Engineer: The target is a hydrogenase maturation protease from Ktedonobacterales: MNASARLHALIIGIGNPLRSDDGLGWAVAEQLSQDGDMGSAIHTVHQLTPELAQWIAAAELVVMIDASHEGEPGELHIRPVSLCAQPGAVGSHHTTPEELAALTAGLYGHCPPIAVVTMTGVDFSLGEQLSALVSQRLPLVSKAVRQLCTHGL

The starting design is a 68-residue minibinder: SFDRRAQERAAAELLAQVLDVLDGDDPGIDPDEFMEVVERRQERFRDELSADVLERLRRELRRLIYRR

Co-folded model of the target and the binder:
Amino acid sequence: MNASARLHALIIGIGNPLRSDDGLGWAVAEQLSQDGDMGSAIHTVHQLTPELAQWIAAAELVVMIDASHEGEPGELHIRPVSLCAQPGAVGSHHTTPEELAALTAGLYGHCPPIAVVTMTGVDFSLGEQLSALVSQRLPLVSKAVRQLCTHGL
Amino acid sequence: SFDRRAQERAAAELLAQVLDVLDGDDPGIDPDEFMEVVERRQERFRDELSADVLERLRRELRRLIYRR
């Protein structure tokens, strides 16, 4: 269900759905994909990779959703990604949102606004279900993503 | 029919999720519980991975978890 040339929004759920609250990004992405979209694409990944740059370049807005290991459990945080990325360690398969934004800008001559939406998890052990706290607050994350897609950063 | 590249990407994604769990700090994972989780997760990939690939992956993962 993708627009042939350009996307209004690209939503990327990040994390491991087998590690309890680390599956937050996947859970939000799944909930959002049950709604009809208006030119949005939804992807889920275990981690960010350089291959995503082409999809990012084709969108007017990118929202990344991930769990956080820091902060107070259940805390929602939204941050924009800066194009003034620091040089990263070479030779790692790790790609940060900032590095991916810089790569996108370098390859395509532009990068749309990117926001990272996180919620602090409590349980990252083996498990396919979100903790009670994160599950209860999941609608807050979905609402934040919808607001970003409607109103921008 | 399955696209070979798409099948390879799906297999890599499933394996990344599973290996991340095995690489974690919980050496007391119950192998039977682990395999139940793997089997349930594989259901989400049945449209992307052939039954033969899923069975082979399950077999190899069983060998890994029961060696620990």

How does it sit?

Analyst: It has no reliable placement on the target. Every structure and binding outcome here is computed, with no measured affinity behind it.

Engineer: The first round combines D20H and V21Y in the binder's first helix with R41L in its second. What happens?

Analyst: The old residues have no assignable contacts, and predicted binding is reduced. The variant is also unplaced, leaving no structural explanation.

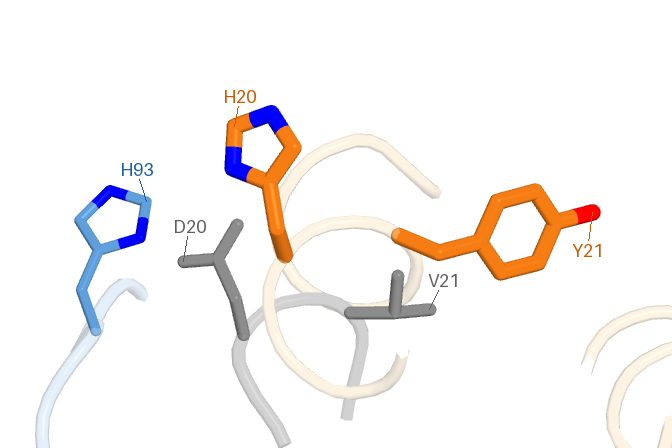
D20H and V21Y near target H93, with the old binder overlaid on the new pose: old side chains gray, new ones orange, target residues blue. Here and below, any dashes link polar atoms that lie close in one sampled model; a bond that most other predictions lack is treated as absent in the text.

Engineer: What about A16S, Q17R and R40E, in the same helices?

Analyst: Again starting without known partners, these replacements are predicted to weaken binding. No dependable pose emerges to show why.

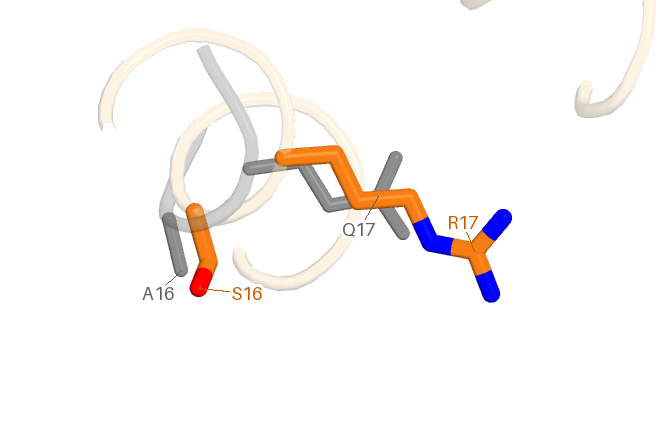
Q17R and A16S, with the old binder overlaid on the new pose and no target residue near enough to draw.

Engineer: And E13V with D20W, replacing two first-helix acids whose contacts are unknown?

Analyst: Predicted affinity is lower, and the placement remains uncertain.

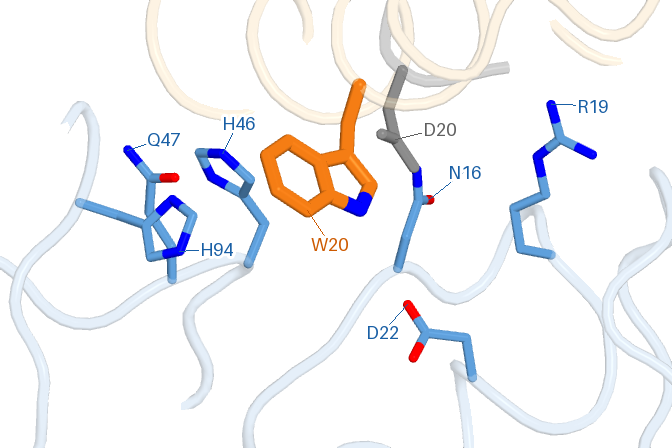
D20W with target N16, R19, D22, H46, Q47 and H94.

Engineer: Suppose D20F is made alone?

Analyst: That is predicted to be harmful too. Phenylalanine suits this position less than aspartate, though neither has trustworthy contacts to compare.

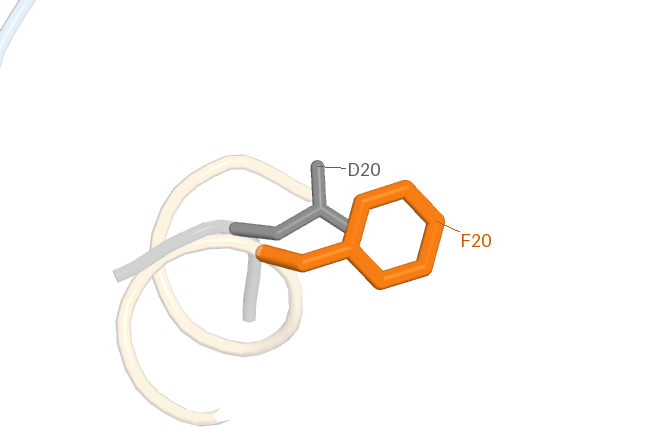
D20F, with the old binder overlaid on the new pose and no target residue within drawing range.

Engineer: Next door, V21 also lacks a known partner. What does V21M do?

Analyst: The longer side chain is expected to reduce affinity, and the binder still does not settle. The starting design remains the baseline.

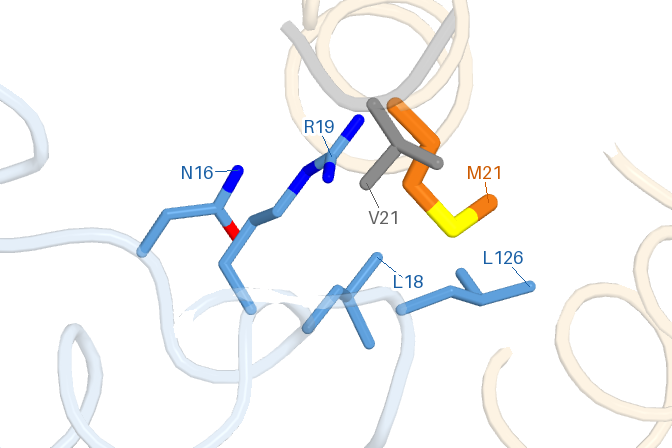
V21M with target N16, L18, R19 and L126.

Engineer: How about I29V, shortening a loop residue with no established contact?

Analyst: Predicted binding is improved, making this the baseline. The binder now has a credible pose, with V29 just grazing target L126. So light a contact does not explain the gain.

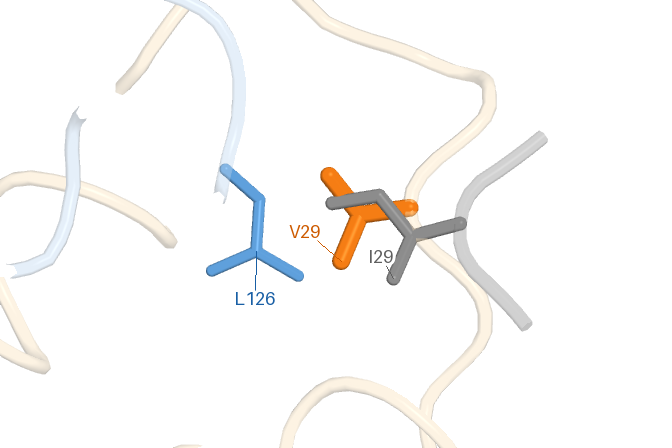
I29V beside target L126.

Engineer: Now E13M, D20G and V21Y. What do the old residues touch?

Analyst: Binder E13 rests against target W26 and V45 and hydrogen-bonds to the H46 backbone. Binder D20 hydrogen-bonds to target N16 and forms a salt bridge with R19, despite the like-charged D22 nearby. Binder V21 leans on that same R19.

Predicted affinity is much lower, and the pose dissolves. Losing the polar links is a plausible cause, though the three replacements cannot be separated.

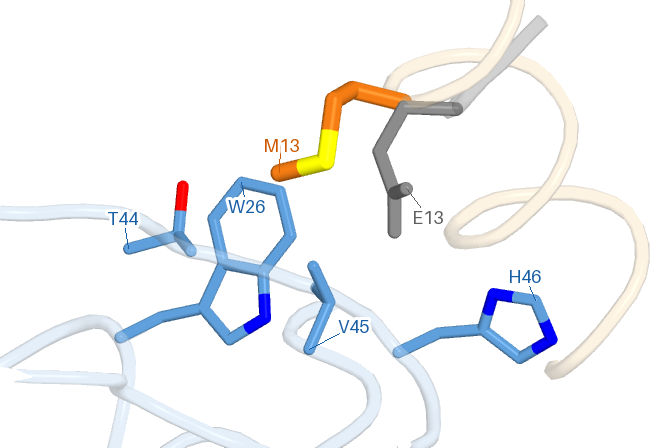
E13M with target W26, T44, V45 and H46, the variant overlaid on the earlier pose.

Engineer: Then E13Q, F34L and R44H? On the second helix, binder F34 touches target L126, and binder R44 pairs with target E30.

Analyst: Together they are expected to enhance affinity and become the baseline. Q13 keeps the glutamate's contacts and adds a hydrogen bond to the target's T44 backbone. L34 still meets L126, while H44 has no lasting partner. Elsewhere, binder Q17 gains target H46, V21 gains L126, and V37 shifts from L126 to L18. An amide can donate hydrogen bonds where a carboxylate cannot, which may help, but Q13 is not tested alone.

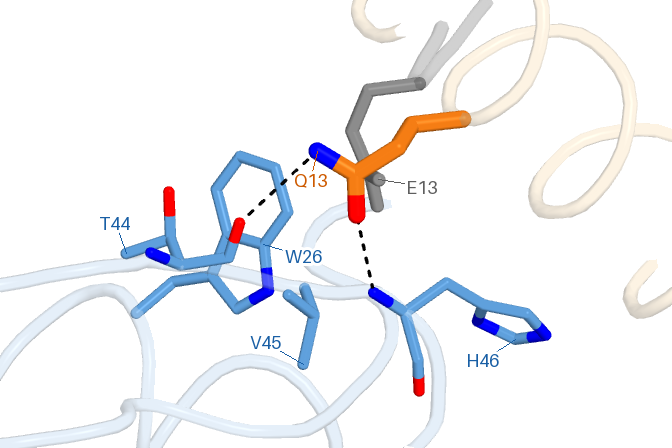
E13Q with target W26, T44, V45 and H46.

Engineer: Binder R9 and A10, early in the first helix, make no persistent contact. What of R9F with A10Q?

Analyst: The pair is predicted to strengthen binding and is kept. F9 lies against target V45, while Q10 has no steady partner. Binder Q17 gains a hydrogen bond to the target's G15 backbone, although A16 leaves H46 and V37 leaves L18. Covering nonpolar V45 with a ring may contribute.

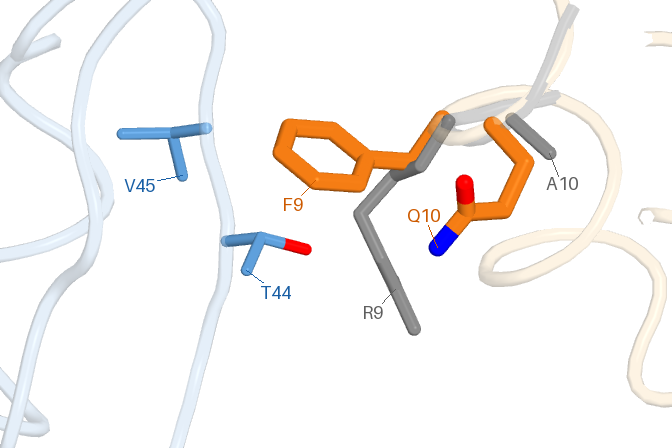
R9F and A10Q with target T44 and V45.

Engineer: Binder R41 lies across target P17, L18 and W26. How does R41K fare?

Analyst: Predicted binding is reduced, so arginine stays. Lysine reaches only L18. Binder A16 regains H46, but Q13 and Q17 lose their bonds to the target's T44 and G15 backbones. Since the charge is unchanged, arginine's reach and flat guanidinium group probably matter.

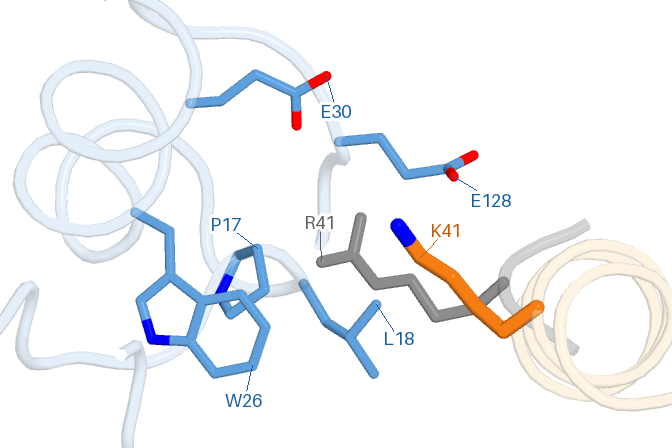
R41K with target P17, L18, W26, E30 and E128.

Engineer: Consider Q17E, D20A and R40Q. What is being replaced?

Analyst: Binder Q17 bonds to target G15 and N16 and nestles among P17, L18, W26 and H46. D20 holds target N16, R19 and H46, and R40 forms a salt bridge with target E128.

The set is predicted to weaken binding sharply, leaving no reliable pose. Removing both salt-bridging side chains while putting charge into a snug site could explain it.

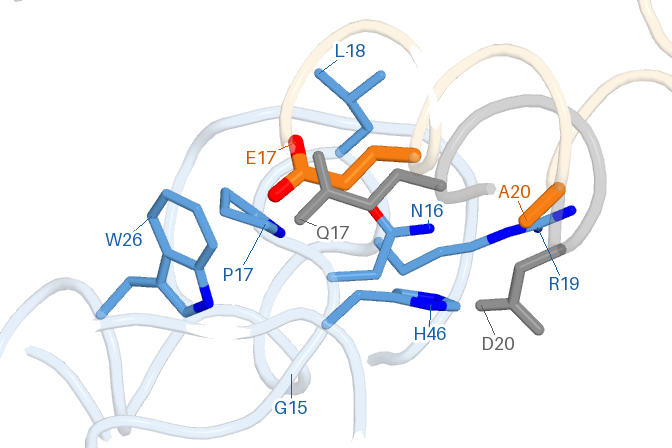
Q17E and D20A with target G15, N16, P17, L18, R19, W26 and H46.

Engineer: And A12R, at a binder position without stable contact, plus R40A at that E128 bridge?

Analyst: Predicted affinity is lower. R12 finds no partner, A40 only brushes E128, and Q13 loses its bond to target T44. The missing salt bridge is a likely contributor.

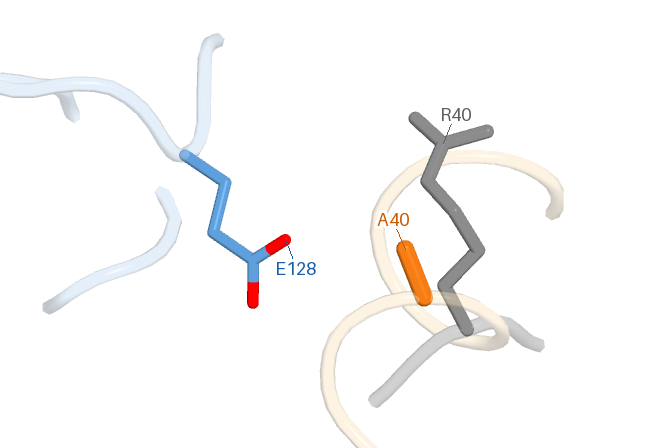
R40A beside target E128.

Engineer: What about Q17Y and D20E, where the old residues grip the target's G15 to R19 loop?

Analyst: They are expected to reduce affinity greatly, and the placement becomes uncertain. Both are larger, so crowding is possible. Retaining the negative charge at 20 is not enough in this pair.

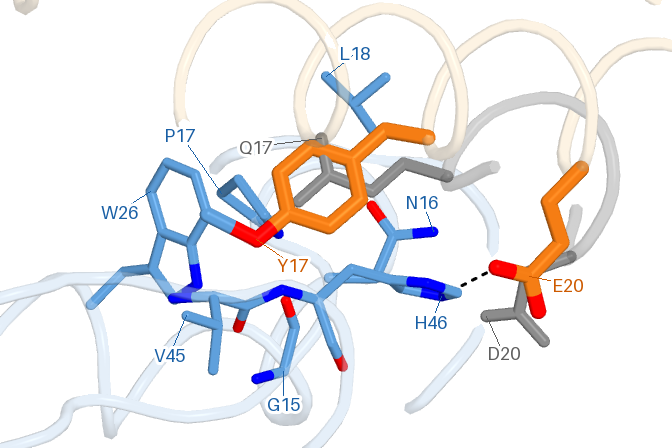
Q17Y and D20E with target G15, N16, P17, L18, W26, V45 and H46.

Engineer: Binder V18 skims target L18, and V37 sits against L126 and E128. What do V18I and V37Y do?

Analyst: This round is predicted to be very harmful, with no dependable pose left. Tyrosine may be too bulky there, though isoleucine could share the blame.

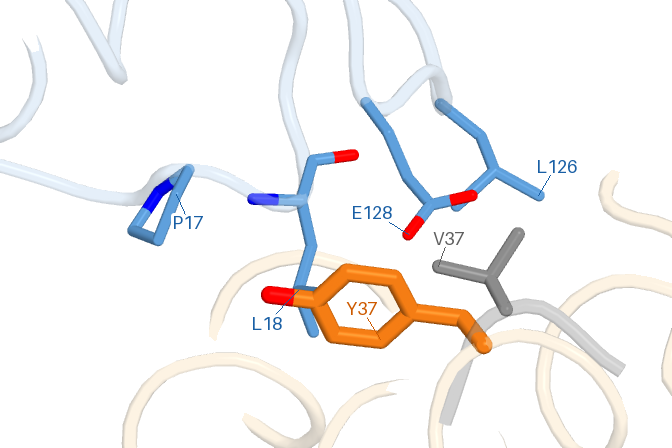
V37Y with target P17, L18, L126 and E128, the variant overlaid on the earlier pose.

Engineer: Next, A6R and Q17N. Binder A6 has no regular partner, while Q17 sits between the target's loop, W26 and H46.

Analyst: Predicted affinity is higher, and both enter the baseline. R6 reaches target H43. N17 gives up the G15 bond but keeps the loop and W26 packing and hydrogen-bonds to H46. Binder F9 gains target W55, Q10 bonds to T44, and L14 meets W26. Binder D20 is no longer close to D22, while Q13 loses its T44 bond and E33 leaves L126. The shorter amide and added arginine may together seat the helix more closely.

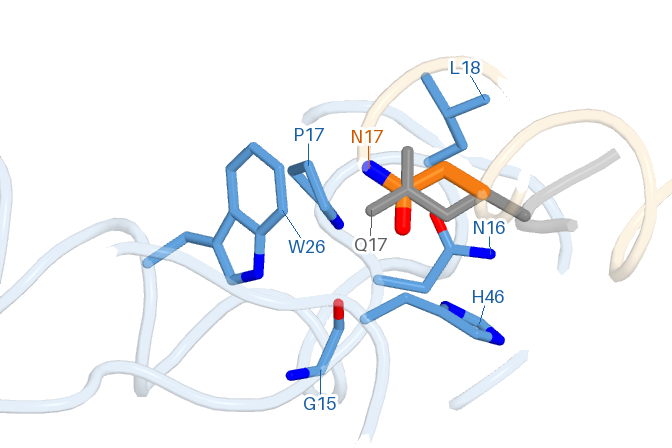
Q17N with target G15, N16, P17, L18, W26 and H46.

Engineer: What of R6Y with Q13M? R6 touches target H43, and Q13 contacts W26, V45 and the H46 backbone.

Analyst: Predicted binding is greatly reduced, and the pose is lost. Methionine cannot replace the amide's hydrogen bond, which fits the earlier E13M result, but neither round isolates it.

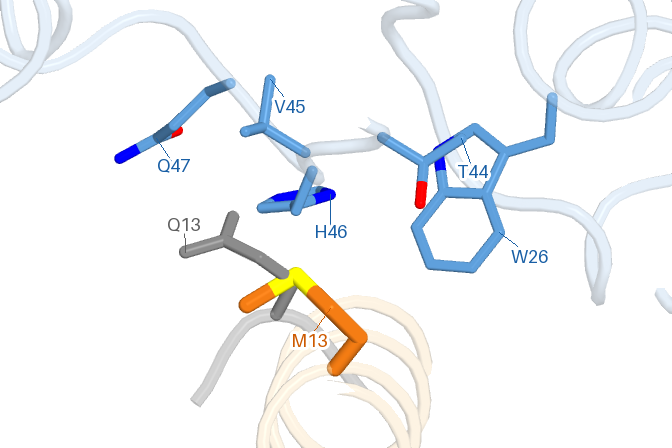
Q13M with target W26, T44, V45, H46 and Q47.

Engineer: And E48K, reversing a charge on the second helix where there is no consistent contact?

Analyst: It is predicted to be helpful and is kept. K48 merely grazes target S33, but binder Q10 gains a bond to the T44 backbone and D26 forms a salt bridge with target R19. The benefit may be indirect, perhaps from removing a negative charge facing an acidic target.

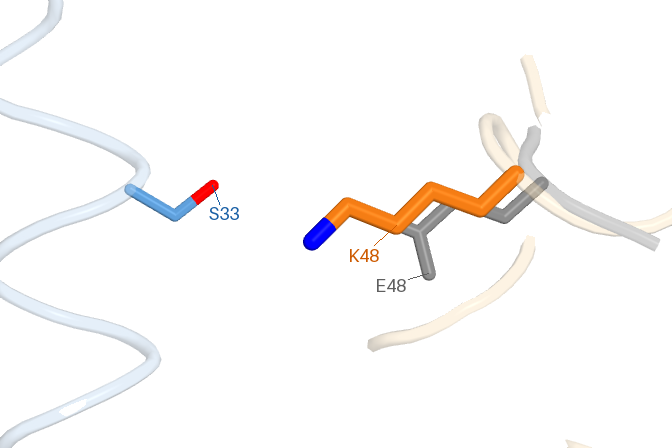
E48K beside target S33.

Engineer: Which design comes out best overall?

Analyst: The one carrying A6R, R9F, A10Q, E13Q, Q17N, I29V, F34L, R44H and E48K: SFDRRRQEFQAAQLLANVLDVLDGDDPGVDPDELMEVVERRQEHFRDKLSADVLERLRRELRRLIYRR

Its interface is confidently modelled, and its predicted binding is greatly improved over the start.

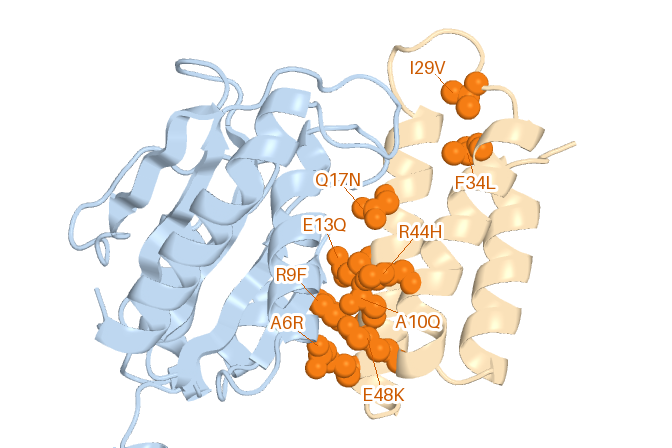
The final complex, target pale blue and binder pale orange, with side chains that differ from the start as orange spheres.

Engineer: So what does this target want from a binder?

Analyst: The predictions favor a first helix with polar groups along target residues 42 to 46: binder R6 bonds to I42 and H43, Q10 to T44, and Q13 to H46. Aromatic F9 covers target V45, E51, L52 and W55, while binder L14 and F45 meet W26.

At the target's G15 to R19 loop, they favor a small amide at binder position 17, aspartate at 20, valine at 21, and D26 as another partner for R19. On the second helix, they favor compact V37, arginine at 40 for target E128, arginine at 41 for P17 and E30, and lysine over glutamate at 48.

They disfavor lysine at 41, nonpolar residues at 13, bulk at 17, 21 or 37, and giving up D20 or R40. Most of those warnings come from combined replacements, so individual blame remains uncertain.